# Side-chain swaps in a nanobody designed against an actinomycete carrier domain

The target is a carrier domain-containing protein from Actinomycetes.

Target sequence: MSDTADRIVASWQKVLDAPEVTDDDDFFELGGNSIMVTRIVSYLRRELGVEVDMLQVWDTPTFGEFRAAVEKLVEGNR

Starting nanobody, numbered sequentially along the chain: QVQLVESGGGLVQPGGSLRLSCAASGSGFRLLDSGWYRQAPGKQRELVAHIFITGRTNYADSVKGRFTISRDNAKNTVYLQMNSLKPEDTAVYYCNEIRFRDDEDEYEEENMPQSWGQGTQVTVSS

Backbone model:
């Protein structure tokens, strides 16, 4: 799996303190809140250089959907 | 400052119902998240229910189908309707809110104060 995908999953693992995250996991069912959304956005800005909209997590709450959206941002951000 | 006041706790028999209220006071902030947490003696505080700015709700598995979180925006109040109560639900219930400062335009953690209430006791006992 690419370094990009590894960093995306790590953003959820670290912020949610969740050692295993699968594509079907829902951010809010894992205990996520709006402060944690801002922490994920900050993490991805640092690690991938992308600006993820805070609304992204609200629009794509499963990890699989979120990862796909962020990967598109990384691909388009050249 | 936003201040939260919980009410509606009490003693109830198993199978009974209670409705908790969390009234928020203060100005200059808008609501992002509201939640109810509980803490039983000797246990860690655990999430019971959340309601987010989008209206999305989330519940702990142990309360799904029995508890309902809702908001009344006009009264600036969040409710927890608790039905089919069990002795295991006995705890101090705390409301929690994450808000965003009205005079800011960036979602930064420093602009998103978190507030907790003082707690209200729920006791389910025969």
């Amino acid at each position: 799996m690419s370094d990009t995908a590894d960093r995306i999953v790590a953003s959820w693992q670290k912020v949610l303190d969740a050692p295993e995250v699968t594509d079907d996991d829902d951010f809010f069912e894992l205990g996520g809140n709006s402060i944690m959304v801002t922490r994920i956005v900050s993490y991805l800005r640092r690690e991938l250089g992308v600006e993820v909209d805070m609304l992204q997590v609200w629009d794509t709450p499963t990890f699989g959907e979120f990862r796909a959206a962020v990967e598109k941002l990384v691909e388009g951000n050249r | 400052q936003v201040q939260l006041v919980e009410s509606g706790g009490g003693l109830v028999q198993p199978g009974g119902s209670l409705r908790l209220s969390c009234a928020a006071s203060g100005s200059g902030f808008r609501l992002l998240d509201s939640g109810w947490y509980r803490q039983a003696p000797g246990k860690q505080r655990e999430l019971v229910a959340h309601i987010f700015i989008t209206g999305r709700t989330n519940y702990a598995d142990s309360v799904k189908g029995r508890f309902t979180i809702s908001r009344d925006n006009a009264k600036n109040t969040v409710y927890l309707q608790m039905n089919s109560l069990k002795p295991e639900d006995t705890a101090v219930y705390y409301c929690n809110e994450i808000r965003f400062r009205d005079d800011e335009d960036e979602y930064e953690e420093e602009n998103m104060p978190q507030s907790w209430g003082q707690g209200t006791q729920v006791t389910v006992s025969s």

All structures and binding changes described here come from a computational model's assessment of each variant, and none is measured.

1. The CDR2 swap p.Phe52Tyr leaves predicted affinity essentially unchanged. Both rings rest against target Phe28, and the new hydroxyl adds a hydrogen bond to the backbone of target Gly32. That bond brings no evident gain, perhaps because it only replaces bonds to water. The parent sequence keeps Phe52.

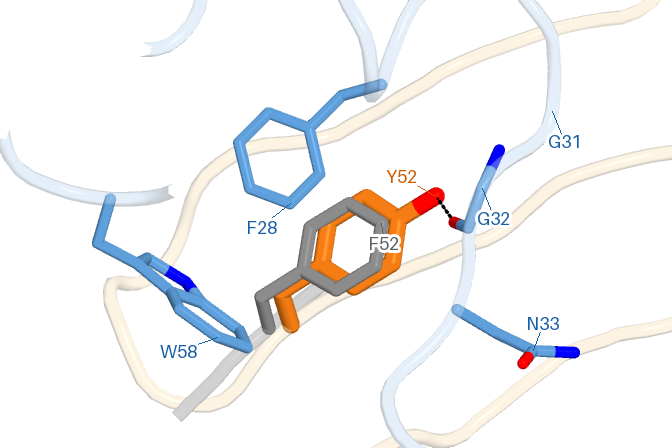
The p.Phe52Tyr swap near target Phe28 and Gly32, with the old side chain gray, the new one orange and target residues blue. Only one of the repeated predictions is pictured each time, with dashes for its possible hydrogen bonds; the discussion ignores those that don't recur across predictions.

2. With p.Pro113Thr in CDR3, predicted binding is stronger, and the variant becomes the parent sequence. Neither residue holds a steady target contact, so removing the rigid proline may let the loop resettle. Binder Glu108 gains a salt bridge with target Arg45 and binder Glu109 now lies against target Arg39, while binder Met112 leaves target Ser34.

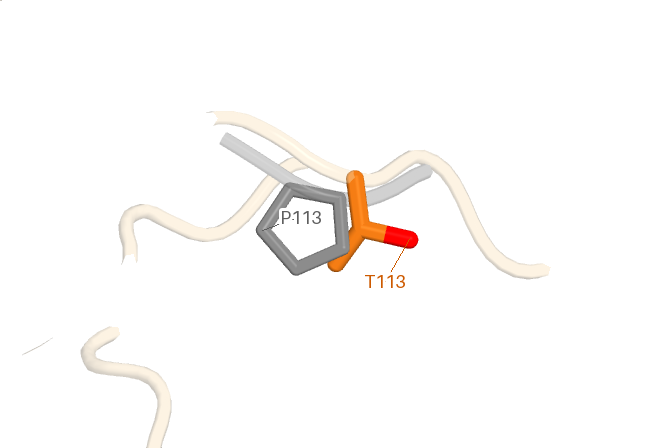
The p.Pro113Thr swap, with no target residue near enough to draw.

3. For p.Asp33Gly + p.Thr54Arg, predicted affinity falls sharply, and the pair is discarded. In the parent sequence, Asp33 in CDR1 hydrogen-bonds to both the backbone and side chain of target Ser34, and Thr54 in CDR2 touches target Trp58. The variant has no reliable modelled pose. Either the missing carboxylate or the bulky arginine could be responsible.

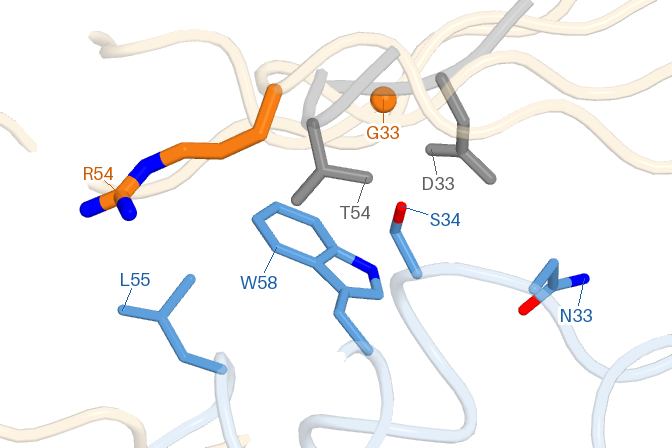
The p.Asp33Gly + p.Thr54Arg swaps near target Ser34 and Trp58.

4. The predicted effect of p.Ile53Phe in CDR2 is positive, and the swap is kept. Isoleucine makes no lasting contact, whereas phenylalanine reaches target Leu55 and Trp58, probably covering hydrophobic surface that the shorter side chain leaves exposed. Binder Asn58 also comes to touch target Glu29.

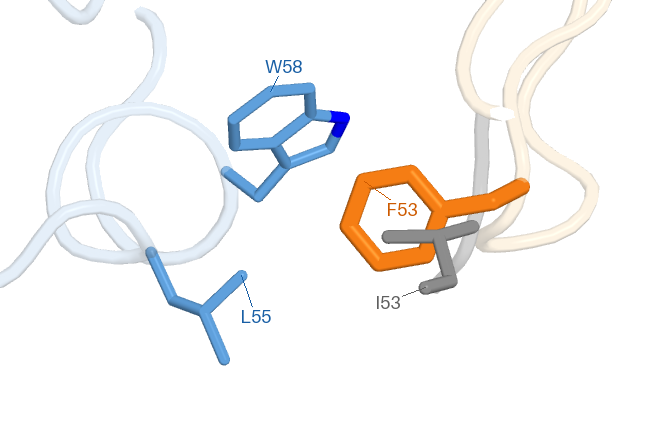
The p.Ile53Phe swap beside target Leu55 and Trp58.

5. The variant carrying p.Glu109Asp in CDR3 is a poorer predicted binder and is set aside. Aspartate preserves the salt bridge with target Arg39 but gives up glutamate's contact with target Ile35, and binder Asn58 loses target Glu29. Charge alone seems insufficient here, since glutamate's extra methylene also supplies packing.

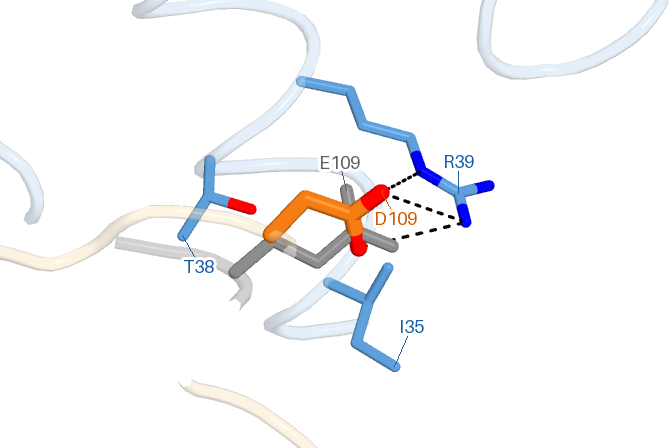
The p.Glu109Asp swap near target Ile35 and Arg39.

6. Predicted affinity rises with p.Thr57Ile + p.Gln114Glu, and both swaps enter the parent sequence. Binder position 57 has no steady contact before or after, and Glu114 only grazes target Ile35, against which glutamine sits firmly. Binder Arg56 gains contact with target Trp58. These changes do not clearly explain the improvement, and neither swap can be credited alone.

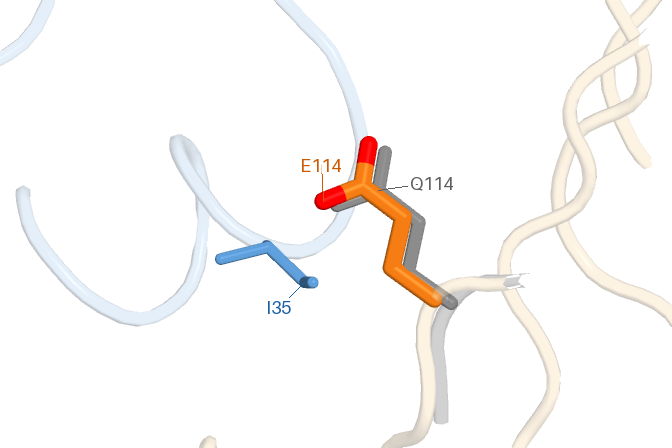
The p.Gln114Glu swap beside target Ile35.

7. The swap p.Phe52Gly is predicted to be very harmful and is rejected. The phenylalanine ring now spans target Phe28 and Trp58, while glycine scarcely reaches Trp58. Nearby binder residues pick up contacts, but binder Asn58 loses its hydrogen bond to the target Phe28 backbone, and binder Glu108 its salt bridge. Since tyrosine is tolerated, the aromatic ring appears to be what matters.

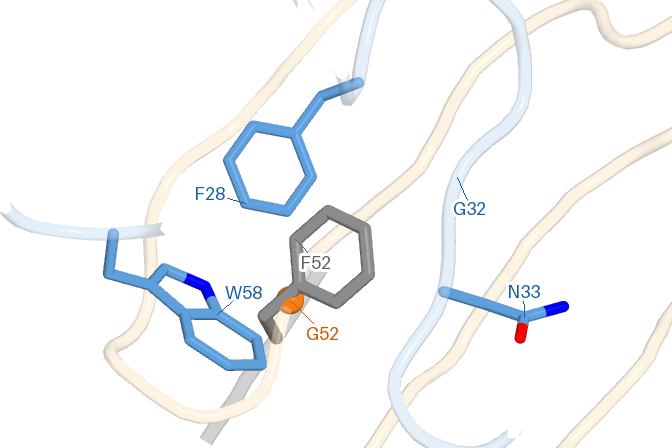
The p.Phe52Gly swap near target Phe28 and Trp58.

8. With p.Leu32Asp in CDR1, predicted binding is weaker, so leucine stays. Leucine leans on target Ser34, whereas aspartate finds no stable partner. Binder Asp33 also loses its packing against that serine, although binder Phe52 gains target Asn33. Leucine may help seat its neighbour.

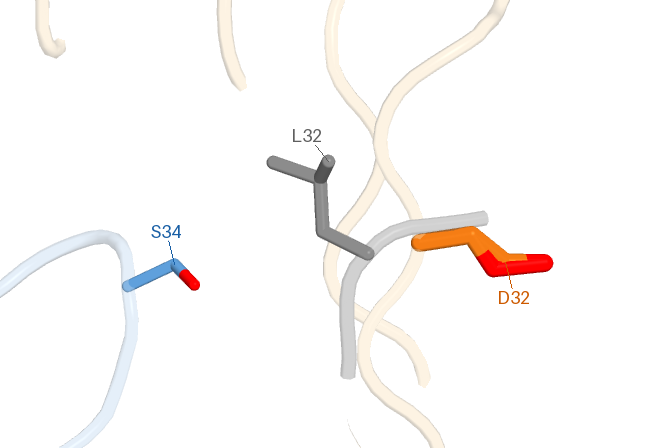
The p.Leu32Asp swap beside target Ser34.

9. The pair p.Asp33Tyr + p.Tyr107His has a strongly negative predicted effect and is dropped. The model cannot place this variant with confidence. In the parent sequence, Asp33 bonds to target Ser34 and Tyr107 in CDR3 covers target Met54. A large ring is unlikely to reproduce aspartate's compact hydrogen bonding, but the histidine may also contribute.

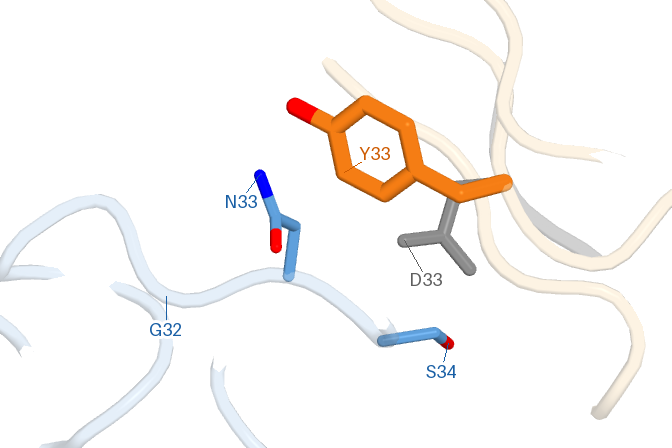
The p.Asp33Tyr swap near target Asn33 and Ser34, with the variant overlaid on the earlier design's pose.

10. Predicted affinity falls with p.Thr54Ser, and threonine is retained. By this stage Thr54 both hydrogen-bonds to target Trp58 and nestles against it. Serine barely reaches that residue, and binder Arg56 loses it too. Threonine's methyl group probably provides packing while orienting the hydroxyl.

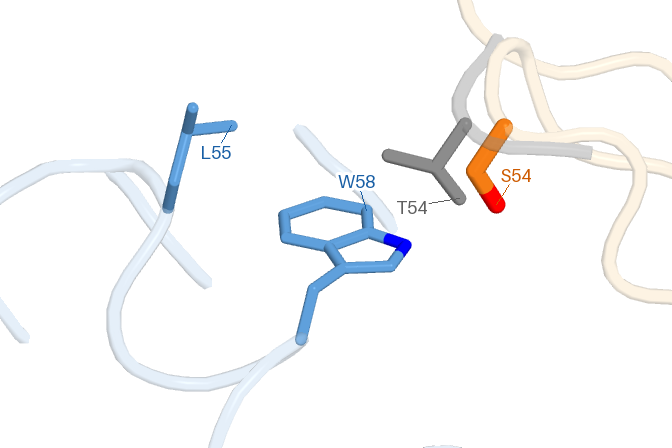
The p.Thr54Ser swap near target Leu55 and Trp58.

11. Combining p.Phe52Ile + p.Phe53Val + p.Glu108Asp + p.Met112Ile gives a much poorer predicted binder, and none is kept. Binder position 52 loses target Trp58, position 53 loses target Met54 and Leu55, and position 108 loses its salt bridge with target Arg45. Binder Thr54 and Arg56 also shed contacts. Binder Ile112 adds target Met54, but this and other gains do not compensate. Removing two rings plausibly hurts, although the individual costs cannot be separated.

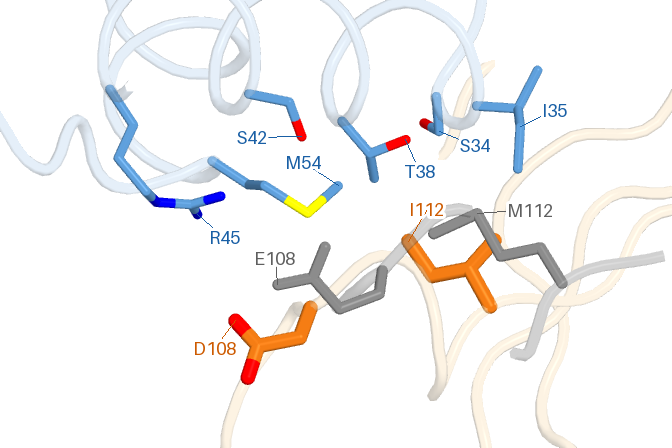
The p.Met112Ile + p.Glu108Asp swaps near target Ile35, Thr38, Arg45 and Met54.

12. For p.Tyr107Gln + p.Glu114Leu, predicted binding is weaker, and the parent sequence stands. Glutamine still touches target Met54, and leucine, like glutamate, only brushes target Ile35. The contacts leave this loss unexplained.

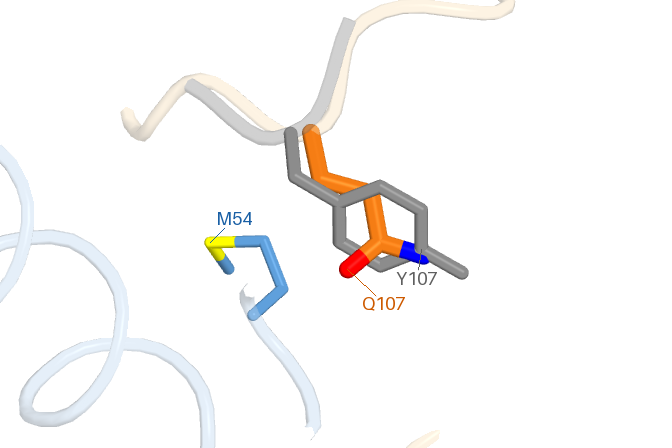
The p.Tyr107Gln swap beside target Met54.

13. The swap p.Leu32His is predicted to be harmful and is not adopted. Histidine trades leucine's packing on target Ser34 for a hydrogen bond, and binder Phe52 and Asn58 each gain a contact. As with aspartate here, however, binder Asp33 packs less closely against Ser34. Both results suggest that a nonpolar neighbour supports Asp33 better than a polar one.

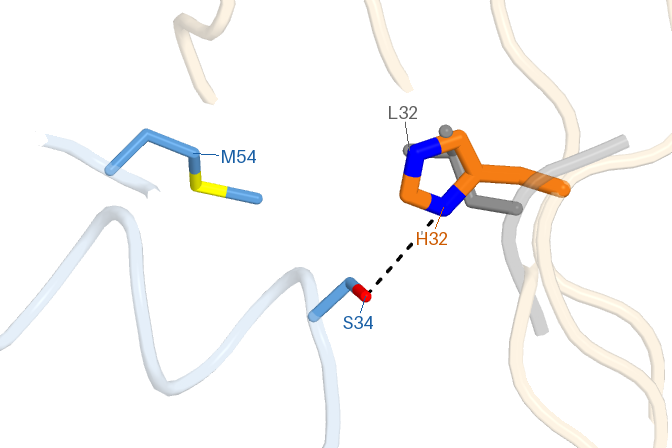
The p.Leu32His swap near target Ser34 and Met54.

14. With p.Leu32Val + p.Asp33Glu + p.Tyr107Arg + p.Glu114Pro, predicted affinity falls steeply, and the set is abandoned. No dependable pose emerges for a variant that alters the residues facing target Ser34, Met54 and Ile35 together. Glutamate retains the charge at binder position 33 and may be too long for the same hydrogen bonds, but the accompanying swaps leave this uncertain.

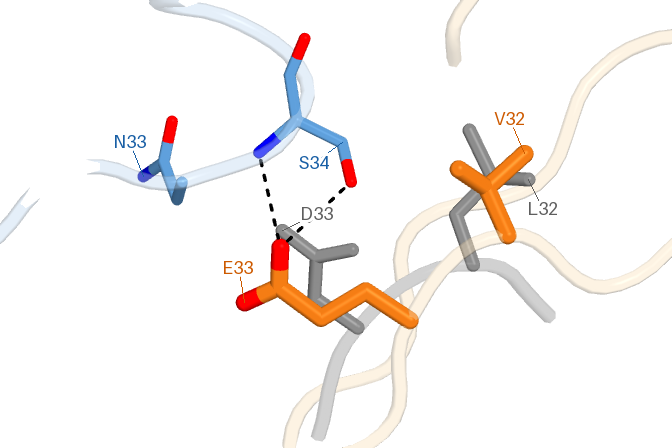
The p.Asp33Glu + p.Leu32Val swaps near target Asn33 and Ser34.

15. The variant p.Arg56Tyr + p.Asn58His + p.Phe100Leu + p.Glu108Leu is a better predicted binder and becomes the parent sequence. Binder Tyr56 keeps contact with target Phe28 and Trp58 but forfeits the salt bridge with target Asp26. Binder His58 rests on target Phe28 and Glu29, replacing a backbone hydrogen bond. Position 100 stays out of contact, and Leu108 skims target Thr38 instead of pairing with Arg45. Binder Phe52 gains target Asn33, while binder Leu32 loosens from target Ser34. Aromatic packing may outweigh the two lost salt bridges, though no swap is isolated.

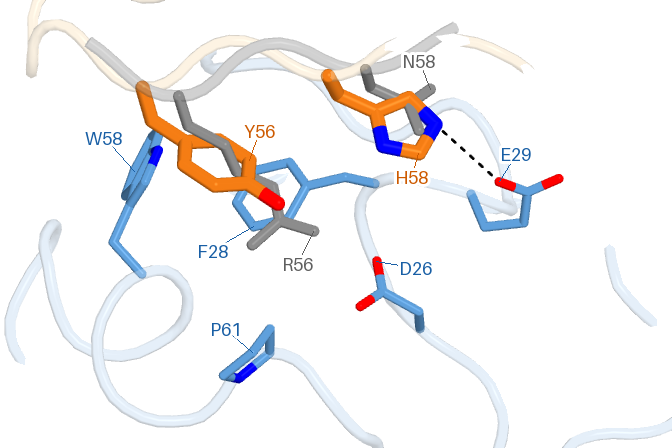
The p.Arg56Tyr + p.Asn58His swaps near target Asp26, Phe28, Glu29 and Trp58.

16. The predicted effect of p.Leu32His + p.Asp33Leu + p.Thr54Ile + p.Ile98Phe is severely negative, and all are rejected. The complex has no trustworthy pose. Nonpolar side chains at binder positions 33 and 54 cannot make the parent sequence's hydrogen bonds to target Ser34 and Trp58. Phenylalanine may also crowd target Asn33 and Ile35, where binder Ile98 fits.

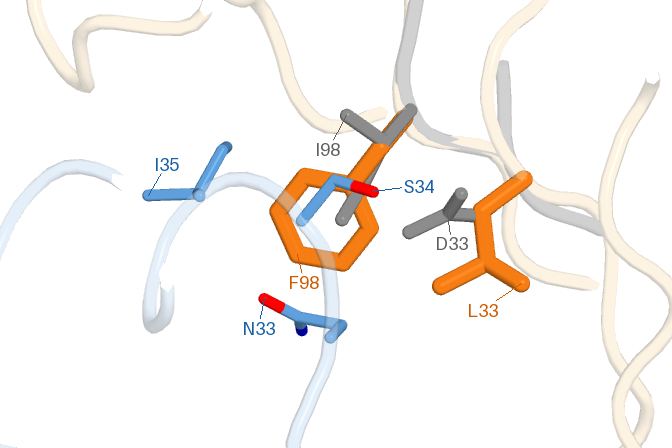
The p.Ile98Phe + p.Asp33Leu swaps near target Asn33, Ser34 and Ile35, overlaid on the earlier design's pose.

17. Predicted binding is weaker with p.Tyr107Glu, so tyrosine remains. Its ring lies against target Met54, while glutamate makes only glancing contact with target Met54 and Thr38. Binder Phe52 also loses target Asn33. A broad ring probably suits the nonpolar methionine better than a carboxylate does, in keeping with the losses in the other variants that replace Tyr107.

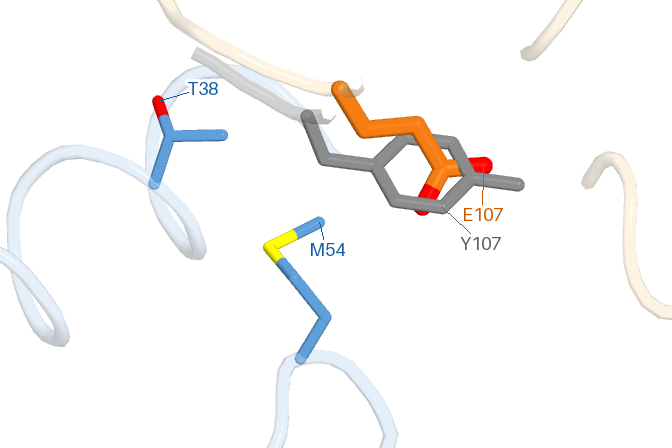
The p.Tyr107Glu swap near target Thr38 and Met54.

18. Together, p.His58Leu + p.Thr113Gln are predicted to be very harmful and are not carried forward. Leucine touches target Phe28 and Glu29 as histidine does, and glutamine loses only threonine's faint contact with target Ile35. Binder Tyr56 leaves target Trp58, while binder Phe53 gains target Ser34 and Met54. CDR2 may have shifted, but the contacts hardly account for so large a loss.

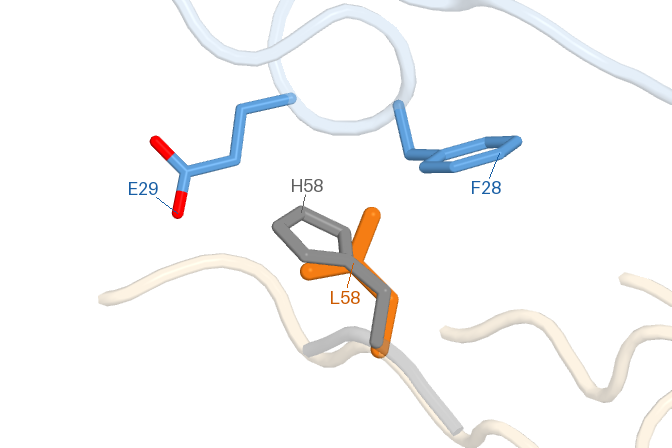
The p.His58Leu swap beside target Phe28 and Glu29.

19. With p.Asp33Thr + p.Ile98Val, predicted affinity drops greatly, and the parent sequence is retained. The model again finds no convincing pose. Threonine lacks the carboxylate that bonds to target Ser34, and valine offers less surface to target Asn33 and Ile35, so both swaps could contribute.

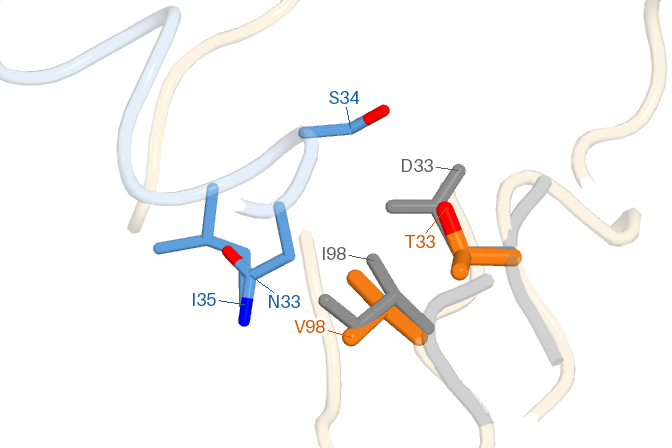
The p.Ile98Val + p.Asp33Thr swaps near target Asn33, Ser34 and Ile35, overlaid on the earlier design's pose.

The best design overall is variant 15, a far better predicted binder than the starting nanobody, with a confidently modelled interface. It carries p.Ile53Phe + p.Arg56Tyr + p.Thr57Ile + p.Asn58His + p.Phe100Leu + p.Glu108Leu + p.Pro113Thr + p.Gln114Glu.

Final sequence: QVQLVESGGGLVQPGGSLRLSCAASGSGFRLLDSGWYRQAPGKQRELVAHIFFTGYIHYADSVKGRFTISRDNAKNTVYLQMNSLKPEDTAVYYCNEIRLRDDEDEYLEENMTESWGQGTQVTVSS

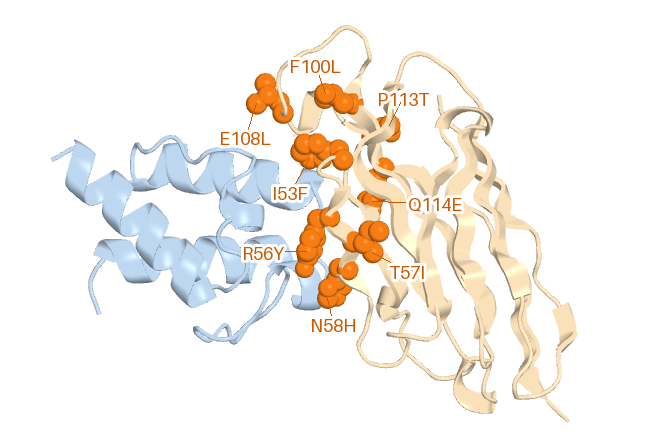
The final complex, with the target pale blue, the binder pale orange and side chains that differ from the start as orange spheres.

The predictions favor an aromatic CDR2 surface over target Phe28, Leu55 and Trp58. Binder Phe52 and Phe53 have the clearest support, with Thr54 supplying both a hydroxyl and a methyl group. Tyr56 and His58 complete this surface, although they are supported only in combination. At target Ser34, the predictions favor binder Asp33 with leucine beside it. Every variant replacing Asp33 loses a reliable pose, though each also carries other swaps.

In CDR3, the predictions favor a ring at position 107 against target Met54, and glutamate at 109, long enough to touch target Ile35 while pairing with Arg39. Binder Ile98 and Met112 add nonpolar cover around target Ile35, and threonine is preferred to proline at 113. The changes to avoid are shortening side chains at binder positions 52, 54 and 109, placing polar residues at 32 or an acid at 107, and disturbing Asp33. An added hydrogen bond is not enough by itself to improve predicted binding.